Designing a helical minibinder for a Chaetothyriales EXPERA domain protein

This site posed the problem of covering a mixed surface: greasy helix faces, a loop rich in aromatic rings, and several charged side chains. A binder had to bury the nonpolar parts without stranding polar groups away from water. The target was an EXPERA domain-containing protein from Chaetothyriales. Structures and outcomes alike were computed, so every change in binding here is a prediction, not a measurement.

Target sequence: MTTTSTTKTAMSGASTTPPPQSSWPYFSSRSFALHAIPVSYALAYPPHIYVLGKLMSTSTSSTAHAFTNMVPRVNLERLGPSLPKATTDMLWRARGCHLNALEGFPLFAAAMIAGTCTSLPTRDLNICAAEYLTARVVYSVLYMTVRSEAASYLRSAVYFYSVGIPFYVLWKAGWKVAAGATQDTNNSQDGIKGETKKF

Starting binder: SLAYEMASFLIQMIPGLVAEKYPSNEPVLKIAVAAFKAARDVFRKAADETGSEELKALGDLDQSNVDELEKRIDELRQ

Structure prediction before any mutation:
């Protein structure tokens, strides 16, 4: 959509901000990259909450050991052998999903912070954030439901796609910092007339 | 209220991304319209309860996206 020729008339009483290249404003008008950080962290927890709730609800009637909150992470190891195999397998997948999301979180958080701090284009950051959050939701669903080897390859593809997003953002932010650092070094060489000419 | 804000953020962002990638698919656009309307209502209610101008602005942004998507749907009916 070419808005330059169309917007000259429409801009007479409105914002002077250039319209985005996309046809609608959601991803271009405001940055949501930093908001995506706590959302991505929160997305790690539904599988964990499911594991805790399931273990608590079954700990008094079908297990050799009671649920305890003293060392919560060992409850699955303690109570799992007393549960049906299908239930235990699902709880281990949910824990794996939870841990996988937490393992990916620092890289995503770093990417969103770095992209924002280096002023990467707002649309690019918002799209990257949306793609990552979407990939995490898809990955979590696949992680919880995959039972075939063929579908496990789809899950892996979604995972690698999701890792690529923060790599892309950090790589671009890194180049922007490097270009600025190179420029700063050249400019900060003391005005450069005296020192470089003598040494 | 924070949980509602985060859920609304997620609910609108995913259908919004799909609509961005498939802009000529009318069912996808309709789902995105519904998602933005739902998020708009949550942000506007939260803004009314807290007096937050930022939440009000988020609700207004969602409304502008609804308007643009409905325009796009009308264009597809040709």
């Amino acid at each position: 959509m070419t808005t330059t020729s169309t917007t000259k008339t429409a801009m007479s009483g409105a914002s002077t901000t250039p319209p985005p290249q996309s046809s609608w404003p959601y991803f271009s008008s405001r940055s949501f990259a930093l908001h995506a950080i706590p959302v991505s962290y929160a997305l790690a927890y539904p599988p964990h909450i499911y594991v805790l709730g399931k273990l608590m609800s079954t700990s008094t009637s079908s297990t050799a050991h009671a649920f305890t909150n003293m060392v919560p992470r060992v409850n699955l190891e303690r109570l799992g052998p007393s549960l049906p195999k299908a239930t235990t397998d699902m709880l281990w997948r949910a824990r794996g999903c939870h841990l996988n999301a937490l393992e990916g979180f620092p890289l995503f958080a770093a990417a969103m912070i770095a992209g924002t701090c280096t002023s990467l284009p707002t649309r690019d950051l918002n799209i990257c954030a949306a793609e990552y959050l979407t990939a995490r939701v898809v990955y979590s669903v696949l992680y919880m439901t995959v039972r075939s080897e063929a579908a496990s390859y789809l899950r892996s593809a979604v995972y690698f796609y999701s890792v690529g997003i923060p790599f892309y953002v950090l790589w671009k932010a890194g180049w922007k910092v490097a270009a600025g650092a190179t420029q700063d070094t050249n400019n900060s060489q003391d005005g450069i007339k005296g020192e470089t000419k003598k040494f | 209220s924070l949980a509602y804000e985060m859920a609304s953020f997620l609910i609108q962002m995913i259908p919004g991304l799909v609509a961005e990638k498939y802009p000529s698919n009318e069912p996808v656009l309709k789902i995105a319209v519904a998602a933005f309307k739902a998020a708009r209502d949550v942000f506007r209610k939260a803004a009314d309860e807290t007096g937050s101008e930022e939440l009000k602005a988020l609700g207004d942004l969602d409304q502008s996206n609804v308007d643009e998507l409905e325009k796009r749907i009308d264009e597809l009916r040709q």

The binder began with helix 1 lying against the target's helices, while helices 2 and 3 met the stretch from target W24 to F32. Each trial put mutations into the parent, meaning the best binder up to that point.

Trial 1 was L17G, probably a much worse binder. In helix 1, binder L17 had rested against target I127, A130 and E131, and the variant could not be placed reliably on the target. Glycine removes the whole side chain and favors helices poorly, so both packing and helix stability may have suffered.

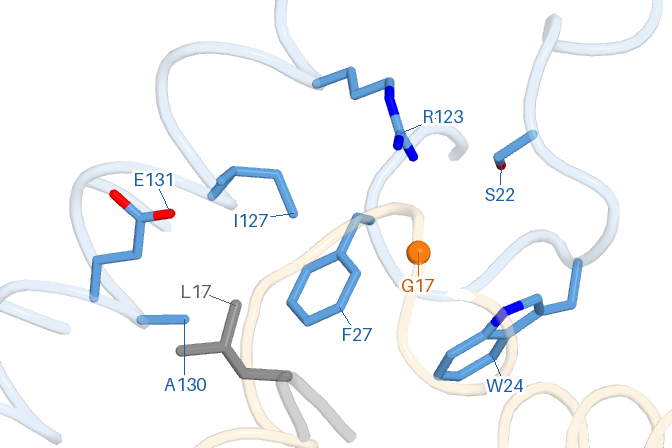
L17G near target I127, A130 and E131, overlaid on the parent's pose, with the old side chain gray, the new residue orange and the target's residues blue. These views use one predicted model apiece and draw its polar contacts as dashes; the description keeps to bonds found in a majority of the models.

Trial 2, Q12F+V42A, reduced predicted engagement of the target. Binder Q12, in helix 1, had hydrogen-bonded to target Y26. Phenylalanine touched target Y26 and F32 but could not make that bond. The pose shifted, and binder N65 also lost its bond to the target Y26 backbone. Position 42, in helix 2, had no consistent target contact either way, though it could have mattered through the fold.

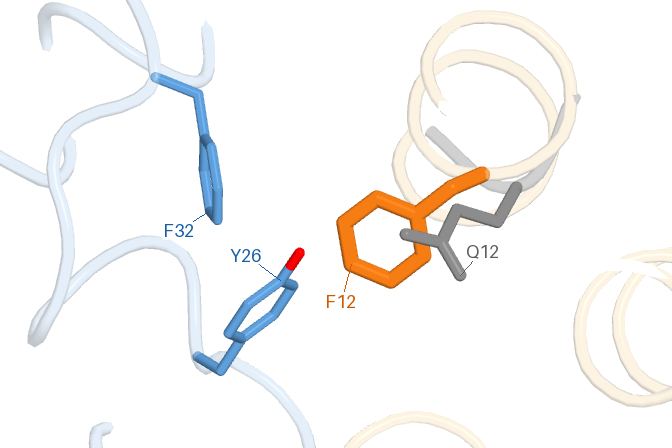
Q12F beside target Y26 and F32, with the parent overlaid on the new pose.

In trial 3, Q12F+A57E, the modelled hold was looser than the parent's. Glutamate at 57, in helix 3, formed a salt bridge with target R30, which alanine had only grazed. The new phenylalanine lay against target Y26 and F27, again without the hydrogen bond. With Q12F common to both setbacks, that bond looked more valuable than added ring contact.

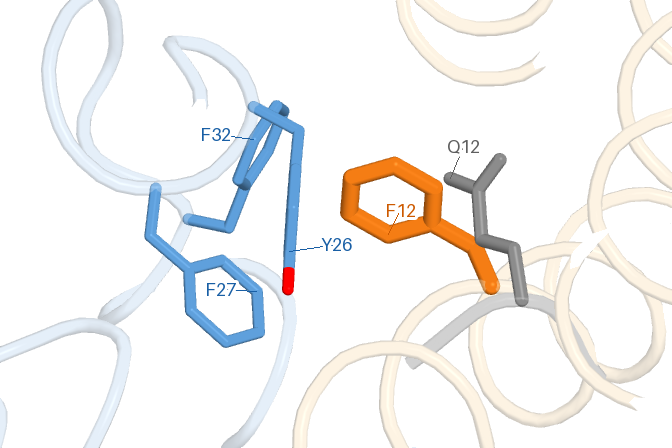
Q12F with target Y26, F27 and F32.

Trial 4, L10I+R72P, was predicted to bind far worse. Binder L10 had sat among the nonpolar target residues V39, L43 and L133, while binder R72 only brushed target S23. No dependable pose emerged. Proline could have disrupted helix 3, or isoleucine's branching near the backbone could have spoiled the fit of helix 1; the trial did not separate these.

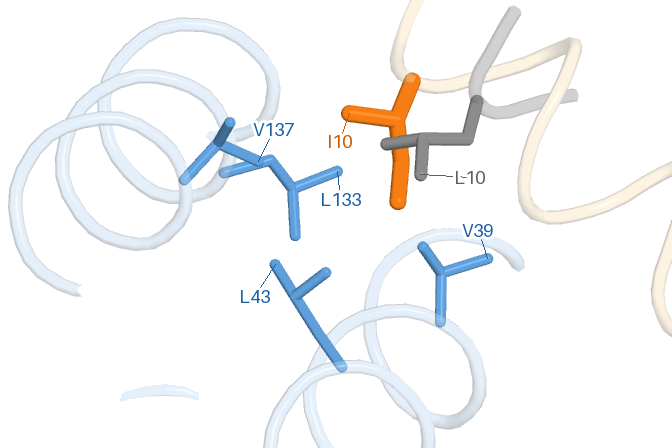
L10I with target V39, L43, L133 and V137.

Trial 5, F36L+E54R, also cut predicted engagement sharply. From helix 2, binder F36 had met the rings of target W24 and Y26, whereas binder E54 was at the fringe of target R30. The variant's placement was uncertain. Losing aromatic packing and putting a positive charge near an arginine were both plausible causes.

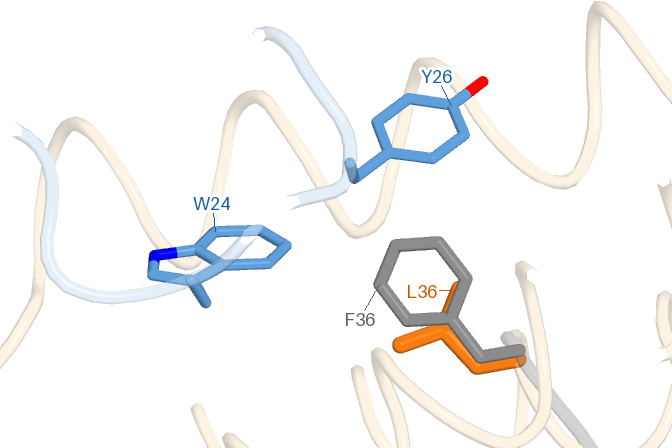
F36L near target W24 and Y26, overlaid on the parent's pose.

With P15A in trial 6, the predicted hold became firmer, and this variant became the parent. Neither residue at position 15 kept a contact with the target, but nearby binder M13 gained one with target A129. Proline lacks the backbone NH that a helix uses for hydrogen bonding, so alanine probably let helix 1 present its binding face more regularly.

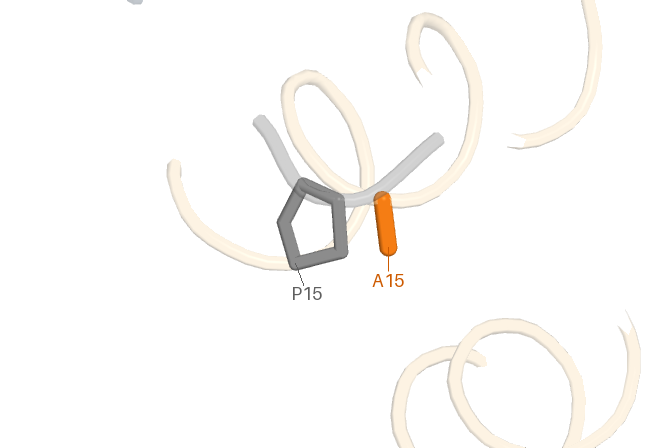
P15A, with no target residue close enough to be drawn.

Trial 7, E20Y+L61N, was probably neutral for binding. At position 20 in helix 1, a salt bridge to target R123 became a hydrogen bond, and tyrosine lay against target Q21, F27 and I127. In helix 3, asparagine only skimmed target R30 and F32, where leucine had packed, and binder N65 lost its bond to the target Y26 backbone. Gains and losses may have cancelled, and the parent stayed.

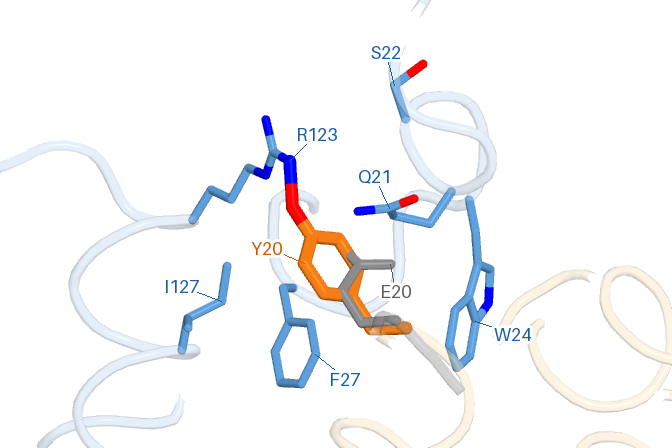
E20Y with target Q21, F27, R123 and I127.

Trial 8, G16V+N65I, lowered predicted engagement. Valine in helix 1 reached target Y26 and F27, making more contact than glycine had. Isoleucine in helix 3 touched target P25 and Y26 but gave up asparagine's hydrogen bonds to target W24 and the Y26 backbone. Leaving those polar groups without their partner was a likely cost, although valine may also have crowded the site.

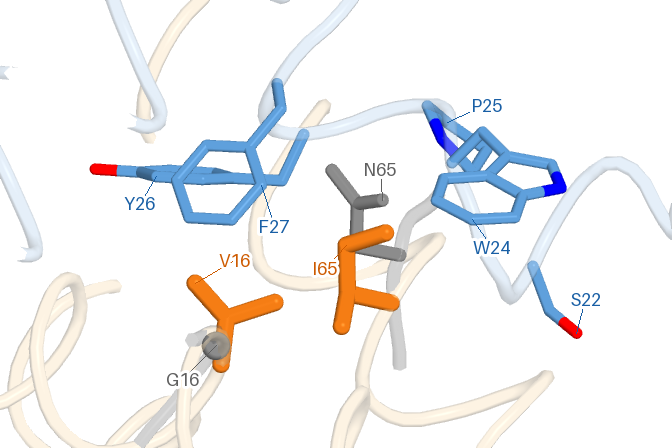
G16V and N65I with target W24, P25, Y26 and F27.

For trial 9, E20L+F36Y, the computed hold was again looser. Leucine at 20 met target F27 and I127 but, unlike glutamate or tyrosine, offered target R123 no polar partner. Tyrosine at 36 lost target W24 and made only glancing contact with target Y26, perhaps because its hydroxyl fitted poorly. Either change could have been responsible.

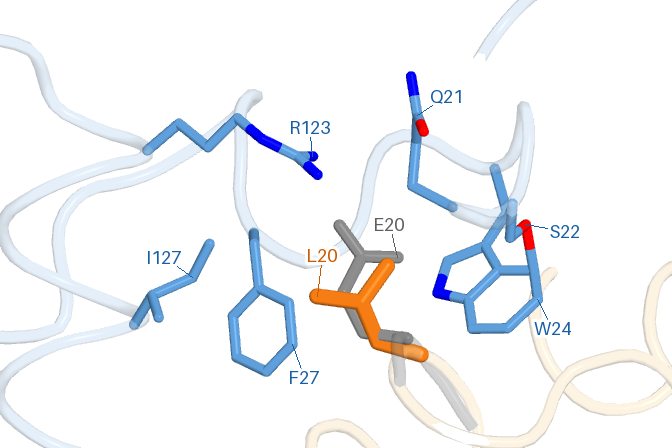
E20L with target F27, R123 and I127.

Trial 10 was A57E alone, probably a neutral change in binding, and it was not kept. The salt bridge to target R30 formed again, but ion pairs at an interface's edge often barely repay the cost of displacing water. Although the parent had since changed, this supported Q12F as the liability in trial 3.

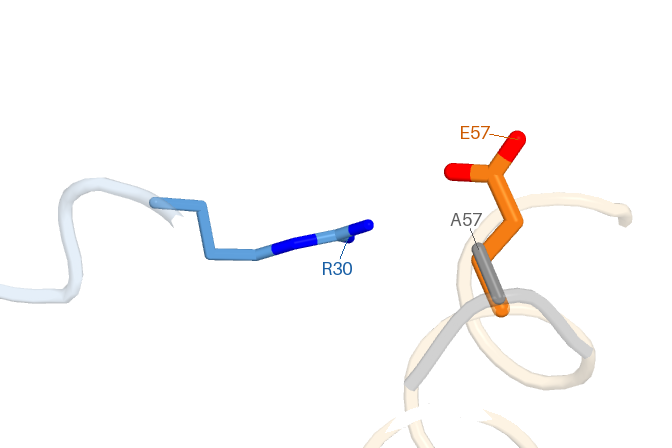
A57E beside target R30.

Trial 11, L10M+L69I, left predicted engagement comparable to the parent's and was not carried forward. Methionine at 10 kept target V39 and L43 but lost L133 and V137. At 69, in helix 3, isoleucine touched target W24 as leucine had. Both positions seemed to tolerate these nonpolar swaps, at least together.

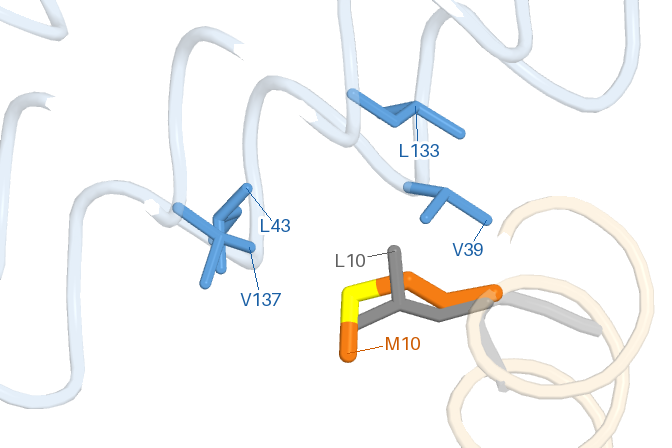
L10M with target V39, L43, L133 and V137.

In trial 12, F36K, the modelled hold loosened. Lysine still touched target Y26 but lost target W24 and brought its positive charge close to target R30. The pose shifted, with binder L58 and L61 leaving target F32. This lone substitution suggested that phenylalanine's uncharged ring suited the spot, consistent with the earlier pairs containing F36L and F36Y.

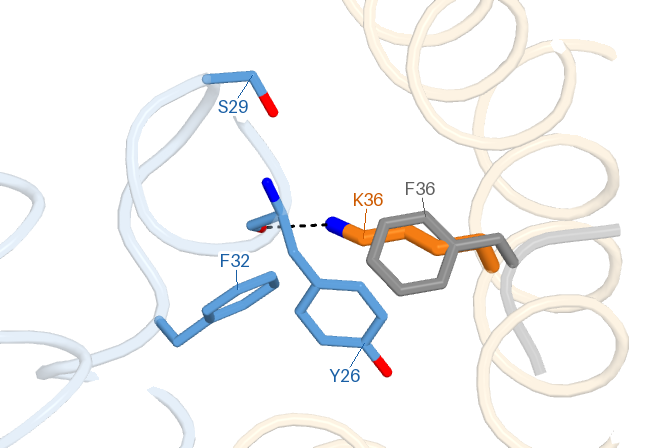
F36K near target Y26, S29 and F32, with the parent overlaid on the new pose.

Trial 13, I14L, was probably a worse binder. Both isomers touched target T134 from helix 1, although binder M13 lost target F27 in the variant. The contacts explained little; isoleucine's shape may simply have fitted better.

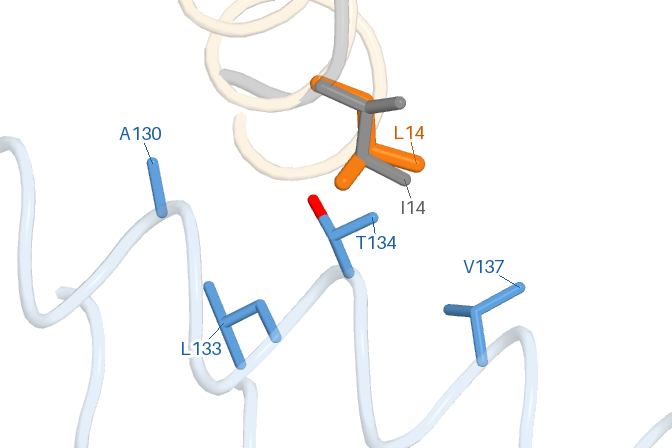
I14L with target A130, L133, T134 and V137.

Trial 14, I14F, likewise reduced predicted engagement. The ring still met target T134 and found no new partner, while over in helix 3 binder N65 lost its bond to the target Y26 backbone. With neither an isomer nor a larger residue matching isoleucine, position 14 appeared sensitive to shape.

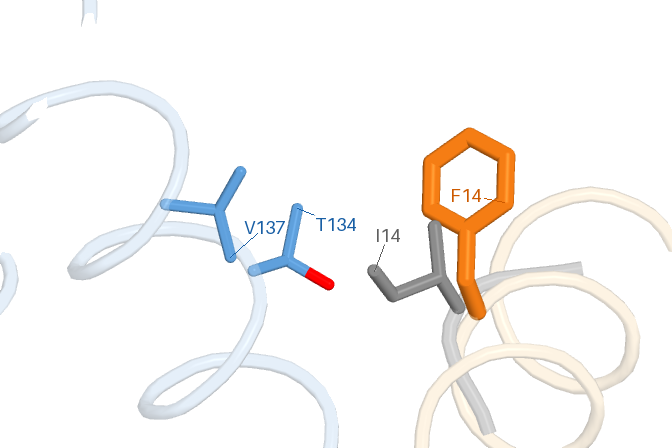
I14F beside target T134 and V137.

In trial 15, L17V+K21I, the predicted hold was far looser. The shorter valine kept target A130 and E131 but no longer reached I127. One helical turn along, isoleucine abolished binder K21's salt bridge to target E131 and made no lasting contact of its own. Binder I14 picked up target V137, evidently too little to compensate. The result echoed L17G, but the lost charge pair could also have caused it.

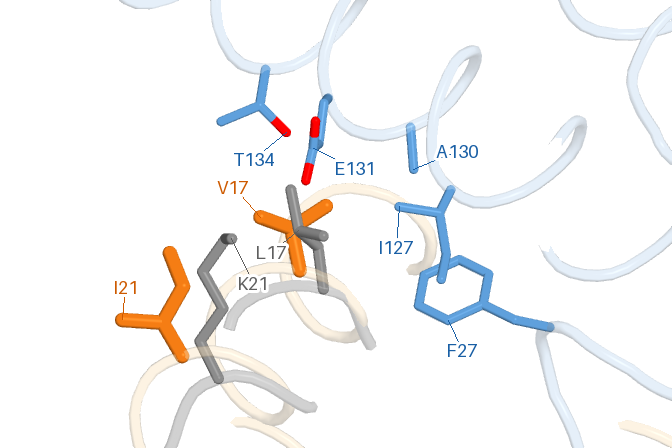
L17V and K21I with target I127, A130 and E131.

Trial 16, F9I+E68W, was predicted to bind better and became the parent. In helix 1, isoleucine kept target H35 and V39 while giving up F32 and A36. Binder M13 exchanged target Y26 and F27 for F32 and N126, and binder M6 gained target A42. In helix 3, tryptophan replaced glutamate against target W24, offering a broad ring to an aromatic neighbor, though contact with target P25 was lost. This pair alone could not show which mutation helped.

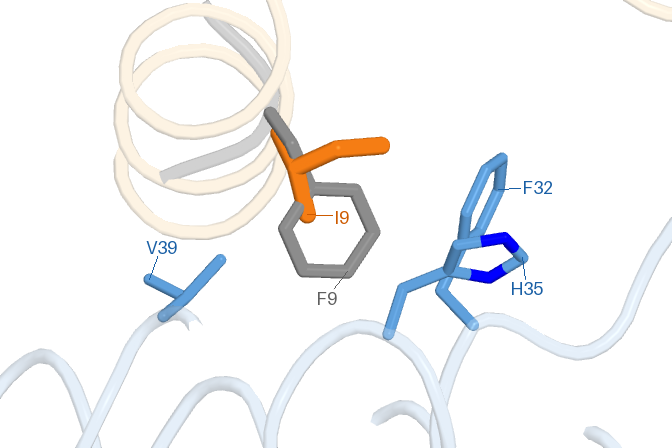
F9I with target F32, H35 and V39, with the parent overlaid on the new pose.

Trial 17, the reversion W68E, lowered predicted engagement. Glutamate scarcely reached target W24, and binder E20 lost its contact with target F27. This isolated a benefit from tryptophan in the I9 background, plausibly through covering the target's indole ring. Whether F9I helped by itself remained unknown.

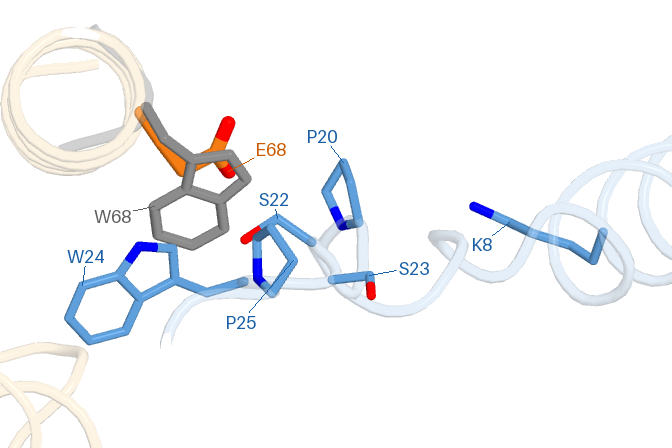
W68E near target S23, W24 and P25.

The best design overall was therefore that of trial 16, carrying F9I+P15A+E68W. It was predicted to bind far better than the starting binder, with a confidently modelled interface.

Final binder: SLAYEMASILIQMIAGLVAEKYPSNEPVLKIAVAAFKAARDVFRKAADETGSEELKALGDLDQSNVDWLEKRIDELRQ

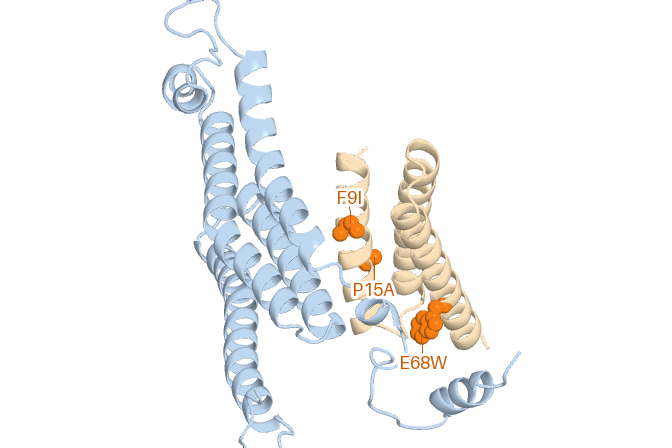
The final complex, with the target pale blue, the binder pale orange and the side chains that differ from the start as orange spheres.

For this target, the predictions favored a proline-free helix 1 with a well-fitted nonpolar face. Binder M6, I9 and L10 covered the patch around target V39, with methionine apparently tolerated at 10, and binder M13 lay between target F32 and A130. Isoleucine was preferred at 14 against target T134, and leucine at 17 against target A130 and E131. Around the target's W24 and Y26, the predictions favored aromatic side chains, namely binder F36 and W68, with binder L58 and L61 covering the adjacent target R30 and F32.

The favored designs also kept polar partners: binder Q12 for target Y26, binder N65 for target W24, binder K21 for target E131, and glutamate or possibly tyrosine at 20 for target R123. Variants that made these positions nonpolar all fared worse in prediction, though each carried a second mutation. The predictions also argued against shrinking binder L17, introducing proline into a helix, or placing positive charge near target R30, while an added salt bridge to that arginine brought no clear gain.